# Mutating a minibinder against an XRE family regulator

The target is a DNA-binding XRE family transcriptional regulator from Bacillaceae.

Target sequence: MKELNNINEKLRYLRESNGLKSKFVAKKIGVSPGTYSEFETGKRNPRIEHLIVLRDLYNISLDDLFFNDIIAKRDLKQKECIS

Starting binder, 94 residues: HDSREARALLRALRRRALGIFLDYLYSEVQEDGIKDEAEAEALLRQFRRIILRYMRRRLREAGLDAEAFEAEIEETTDEIIDSLRYFLREELRQ

All structures and binding effects here are computed, not measured.

## 1. Ser27 to Asp, Gln46 to Arg, Ile50 to Met

The starting binder is the current lead. Its Ser27 grazes the target's Asn45, its Gln46 grazes Ile48 and Ile52, and its Ile50 packs against Leu62, Asp63 and Phe66. With Asp27, Arg46 and Met50, how would it fare?

Likely worse, and no reliable bound structure emerges. Flexible methionine may fit less snugly than isoleucine, but any of the three mutations could be responsible.

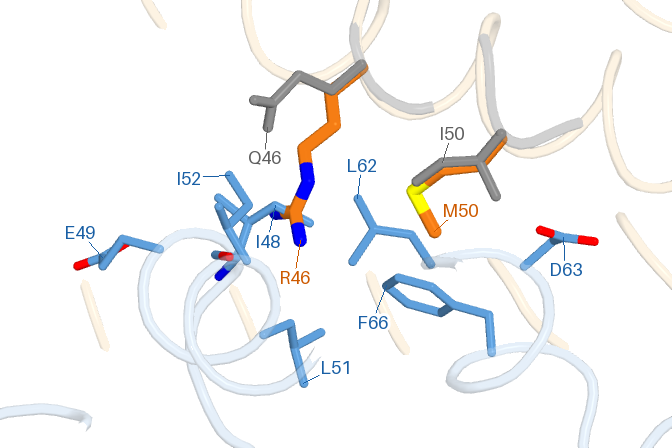
Ile50 to Met and Gln46 to Arg, overlaid on the earlier pose near target Ile48, Leu62 and Phe66, with old side chains gray, new ones orange and target residues blue. In every panel, a dashed line is a polar contact in that particular model; the text follows the consensus of the predictions, so the two can differ.

## 2. Arg16 to Pro, Tyr24 to Gly

The binder's Arg16 forms a salt bridge with the target's Asp69. Its Tyr24 lies against Phe66 and hydrogen-bonds to the backbone of Pro46 and Ile48. Do proline and glycine here cost any binding?

Yes, a loss is predicted, and the binder's placement is uncertain. Both residues tend to destabilize helices, and neither can reproduce the old side-chain contacts.

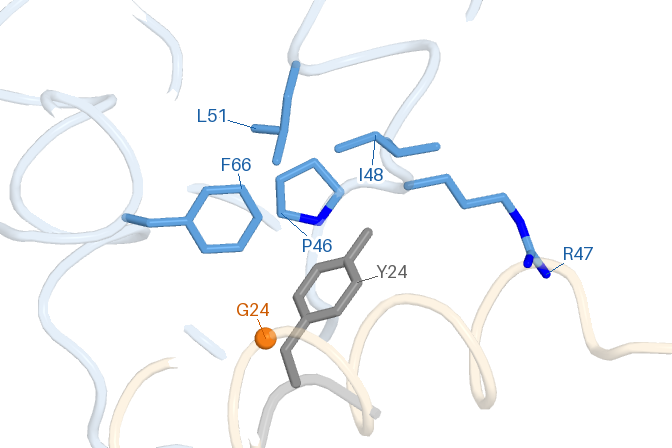
Tyr24 to Gly, overlaid on the earlier pose beside target Pro46, Ile48 and Phe66.

## 3. Asp23 to Glu, Tyr26 to Lys, Phe47 to Tyr

The binder's Asp23 brushes the target's Lys2, its Phe47 brushes Ile48 and Phe66, and its Tyr26 has no lasting contact. Does this mutant hurt or help binding?

It is predicted to hurt, leaving the docking unresolved. Such light contacts do not explain the loss.

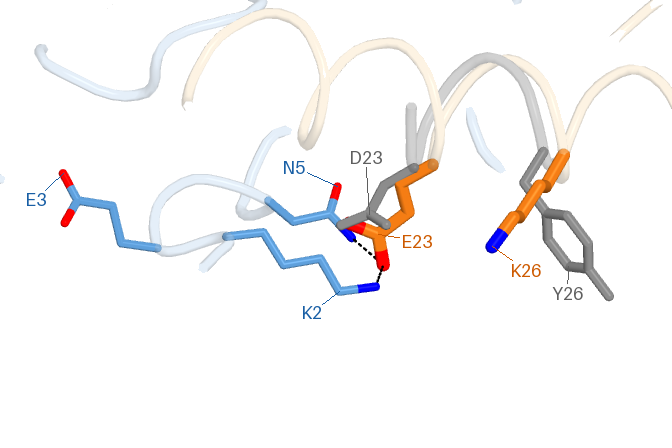
Asp23 to Glu and Tyr26 to Lys, with target Lys2, Glu3 and Asn5.

## 4. Ile20 to Asp

Ile20, in the binder's first helix, rests against the target's Phe66 and Phe67. Might an aspartate here be expected to bind more poorly?

Yes, poorer binding is expected, with no trustworthy complex. Burying a charge against aromatic rings is probably costly.

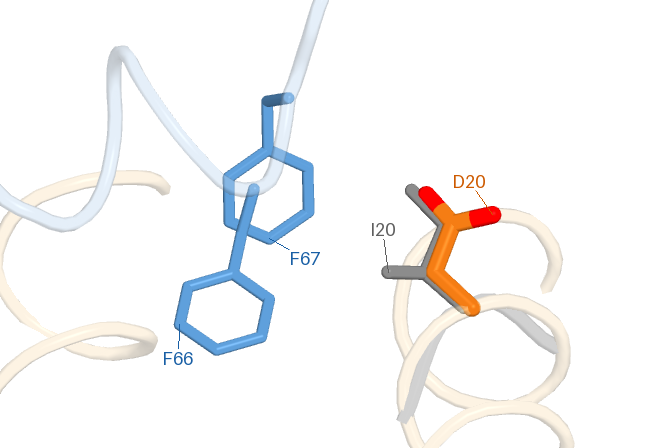
Ile20 to Asp, overlaid on the earlier pose against target Phe66 and Phe67.

## 5. Asp32 to Gly

The binder's Asp32 makes no consistent contact with the target. Is it true that glycine here would cost some binding?

No, predicted binding stays about the same, though the mutant's placement is doubtful. There was presumably little to lose, and the current lead stands.

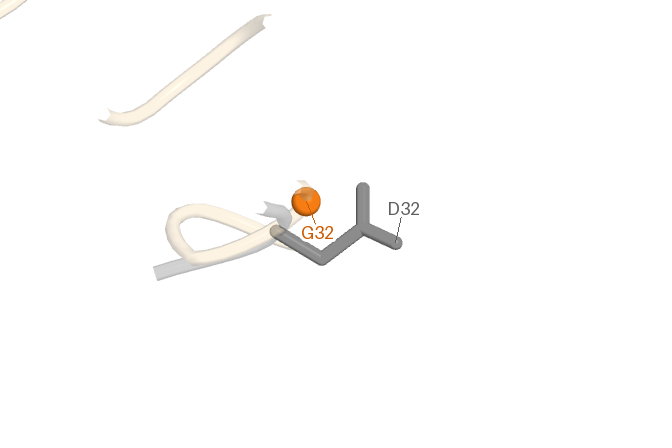
Asp32 to Gly, with no target residue near enough to draw.

## 6. Arg16 to Gly, Asp23 to Thr, Arg53 to Met

The binder's Arg16 pairs with the target's Asp69, and its Asp23 skims Lys2. Arg53, in the second helix, packs and forms a salt bridge with the target's Asp63. Is this mutant a stronger or weaker candidate?

Weaker, the prediction suggests, without a dependable binding arrangement. Removing positive charges that face target aspartates is a plausible cause, though no mutation is isolated.

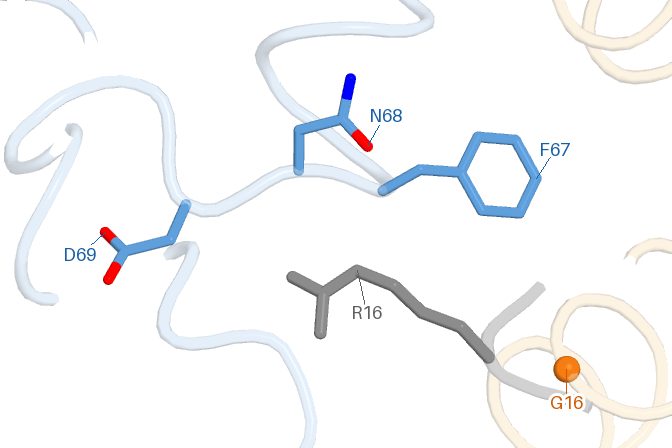
Arg16 to Gly, near target Phe67, Asn68 and Asp69.

## 7. Arg16 to Thr, Ile50 to Gly

The binder's Arg16 reaches the target's Asp69, while its Ile50 sits against Leu62, Asp63 and Phe66. How would threonine and glycine fare against the current lead?

Probably worse, and the complex cannot be modelled with confidence. Threonine cannot form the salt bridge, and glycine would likely leave a cavity.

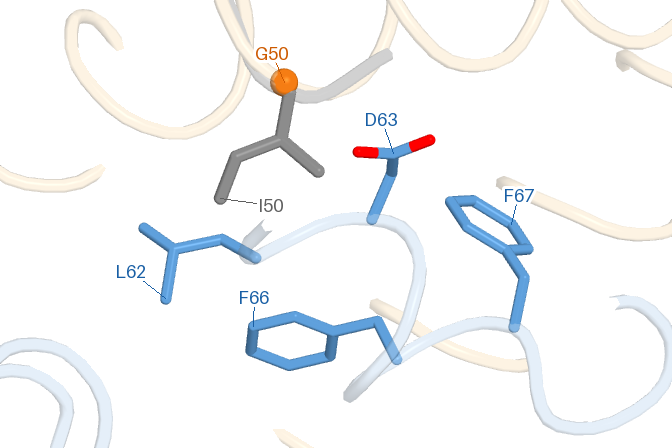
Ile50 to Gly, overlaid on the earlier pose by target Leu62, Asp63 and Phe66.

## 8. Ser27 to Glu, Arg53 to Tyr

The binder's Ser27 lightly touches the target's Asn45, and its Arg53 pairs with Asp63. Do these mutations cost anything?

Yes, modelled binding falls, and no convincing pose appears. Tyrosine offers the aspartate no countercharge, though the larger, acidic Glu27 may also matter.

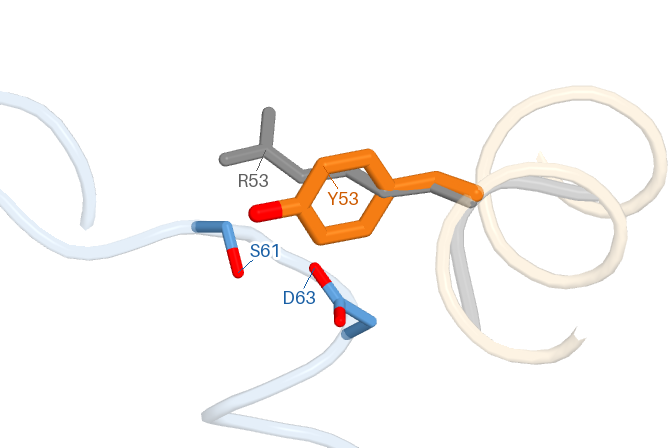
Arg53 to Tyr, overlaid on the earlier pose near target Ser61 and Asp63.

## 9. Tyr54 to Phe

The binder's Tyr54 packs against the target's Asp63 and Phe67. Does removing its hydroxyl hurt or help?

It hurts in the prediction, and the bound position is unclear. The contacts give no explanation, since the ring remains and the hydroxyl had no evident hydrogen bond to the target.

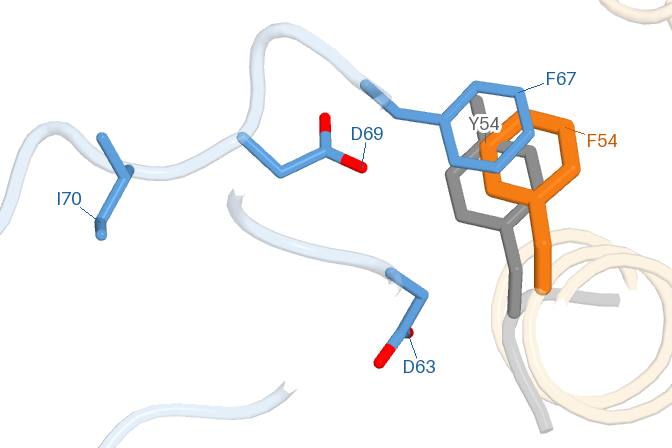
Tyr54 to Phe, with target Asp63, Phe67 and Asp69.

## 10. Glu28 to Gln

The binder's Glu28 forms a salt bridge with Arg47 in a target loop. Might neutral glutamine bind more poorly?

No, it is predicted to bind far better, and the mutant becomes the current lead. Gln28 only brushes the target's Asn45, Pro46 and Arg47. However, the binder's Tyr24 now packs against Leu51, and its Glu31 hydrogen-bonds to the backbone of Asn45. Removing the charge may let the first helix settle better against this loop.

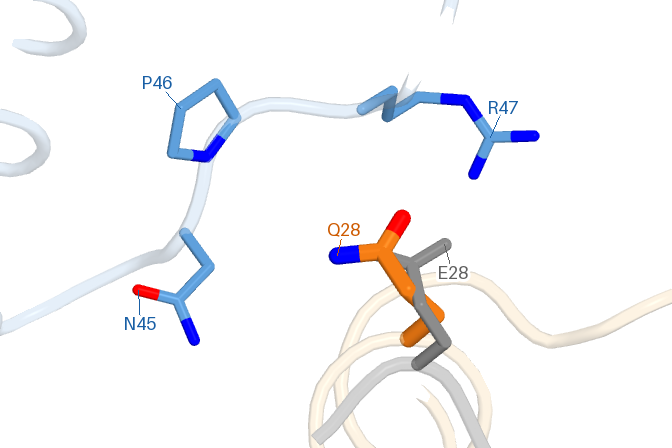
Glu28 to Gln, beside target Asn45, Pro46 and Arg47.

## 11. Tyr24 to Trp

The binder's Tyr24 now packs against the target's Leu51 and Phe66, still bonding to the backbone of Pro46 and Ile48. Is it true that tryptophan would cost binding?

True, and the predicted loss is large. Trp24 contacts the target's Asn45, Arg47 and Phe66 and keeps the Pro46 bond, but gives up Ile48 and Leu51. The binder also loses Glu31's bond to Asn45 and Arg53's packing against Asp63. The bulkier ring, lacking a hydroxyl, probably shifts the fit.

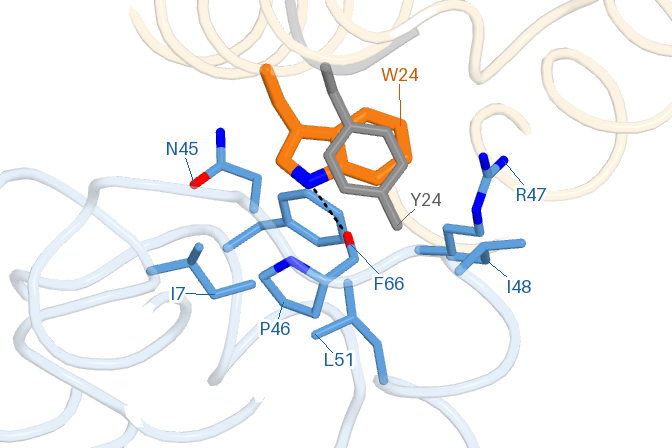
Tyr24 to Trp, among target Asn45, Pro46, Arg47, Ile48, Leu51 and Phe66.

## 12. Leu43 to Phe, Glu61 to Tyr

In the binder's second helix, Leu43 packs against the target's Ile48, while Glu61 has no stable contact. Do aromatic residues here make a stronger or weaker candidate?

Weaker, by prediction. Phe43 still meets the target's Ile48 and Tyr61 finds no steady partner, so the contacts leave this unexplained.

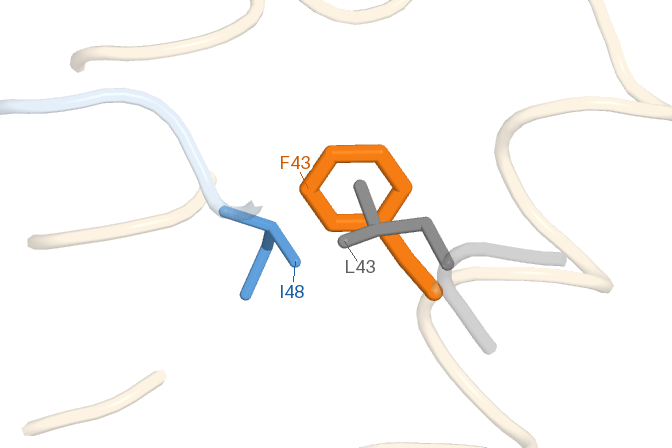
Leu43 to Phe, against target Ile48.

## 13. Ser27 to Pro, Asp32 to Met

In the current lead, Ser27 hydrogen-bonds to the target's Asn45, and Asp32 forms a salt bridge with Arg47. How would proline and methionine fare?

Likely far worse, with no credible docking. Neither side chain can make those polar links, and proline may kink the helix. Asp32, dispensable in the starting binder, may matter now that it has a partner.

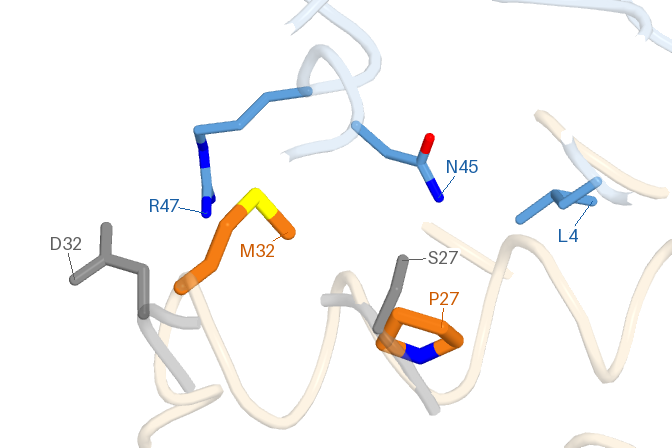
Ser27 to Pro and Asp32 to Met, overlaid on the earlier pose near target Asn45 and Arg47.

## 14. Ser27 to Gly, Arg53 to Ala

The binder's Ser27 bonds to the target's Asn45, and its Arg53 packs and pairs with Asp63. Does trimming both cost binding?

Yes, the computed loss is large. Gly27 holds no contact, and Ala53 scarcely reaches the target's Asp63. The binder's Phe47 gains packing against Ile48, but its Tyr24 leaves Leu51 and its Arg57 approaches the like-charged Lys73. Losing polar anchors on both helices probably loosens the fit.

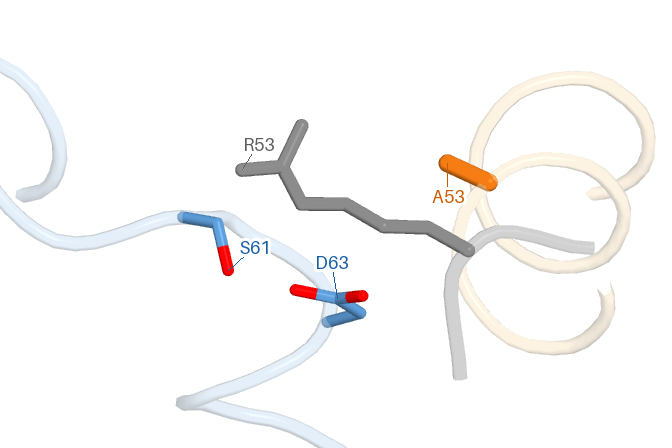
Arg53 to Ala, near target Ser61 and Asp63.

## 15. Glu31 to Gln, Arg57 to Lys

The binder's Glu31 packs against the target's Arg44 and bonds to the backbone of Asn45, while its Arg57 pairs with Asp63. Do these conservative mutations hurt or help?

They are predicted to help, and both enter the current lead. Gln31 keeps the old contacts and adds packing against the target's Asn45, while Lys57 bridges Asp63 and Asp64. The binder's Gln28 gains a bond to the Asn45 backbone, and its Tyr24 and Phe47 pack against Ile48. The amide may suit the loop and lysine the acidic pair, but their contributions cannot be separated.

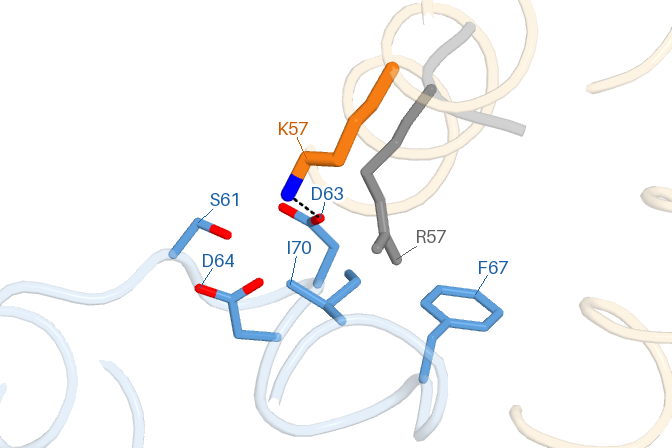
Arg57 to Lys, with target Ser61, Asp63 and Asp64.

## 16. Phe21 to Ala, Gln46 to Val, Tyr54 to Phe

The binder's Phe21 packs against the target's Phe66 and Phe67, its Gln46 against Ile48, and its Tyr54 against Phe67. Might this mutant bind more poorly?

No, it is expected to bind better, and all three mutations are kept. Ala21 just grazes the target's Phe67, Val46 stays on Ile48, and Phe54 packs against Phe67 and Asn68. The binder's Phe47 moves from Ile48 to Phe66 and Phe67, perhaps using room vacated by Phe21. Its Leu43 also leaves Ile48, and its Tyr24 trades Ile7 for Asn45.

Tyr54 to Phe fared worse alone in the starting binder, so it either depends on its surroundings or is outweighed here.

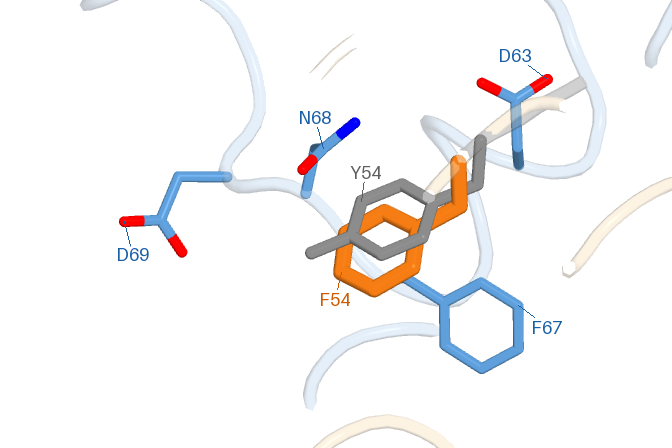
Tyr54 to Phe, with target Asp63, Phe67 and Asn68.

## What this target wants

Mutant 16 is the best overall, with a confidently modelled interface and far better predicted binding than the start. It carries Ala21, Gln28, Gln31, Val46, Phe54 and Lys57.

Final binder: HDSREARALLRALRRRALGIALDYLYSQVQQDGIKDEAEAEALLRVFRRIILRFMRKRLREAGLDAEAFEAEIEETTDEIIDSLRYFLREELRQ

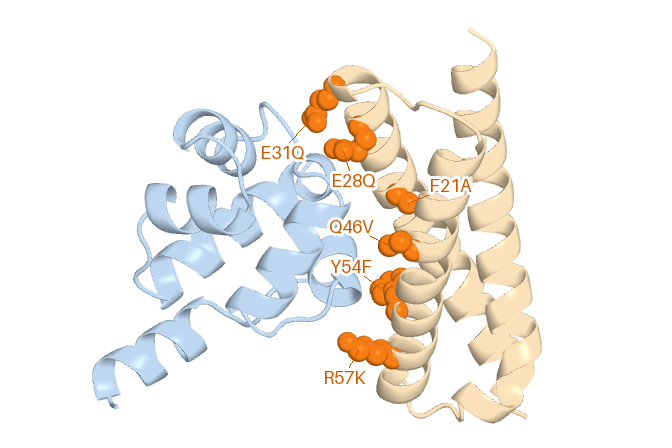
The final complex, with the target pale blue, the binder pale orange and side chains changed from the start as orange spheres.

The predictions favor nonpolar cover for the target's Phe66 and Phe67, supplied mainly by the binder's Ile20, Phe47, Ile50, Ile51 and Phe54. Position 21 can be small in this setting, and Val46 covers the target's Ile48.

Along the target's loop from Arg44 to Ile48, they favor tyrosine at binder position 24, serine at 27 and glutamine at 28 and 31, all making hydrogen bonds. The binder's Asp32 pairs with the target's Arg44 and Arg47. Gln28 has the clearest support, having brought a large predicted gain alone.

Near the target's acidic residues they favor positive side chains: the binder's Arg53 against Asp63, its Lys57 bridging Asp63 and Asp64, and its Arg16, now paired with Glu3.

They disfavor aspartate at binder position 20, tryptophan at 24 and glutamate at 28. Replacing the binder's Arg16, Ser27, Ile50 or Arg53, or putting proline in its first helix, also looks risky, although that evidence comes only from combined mutations.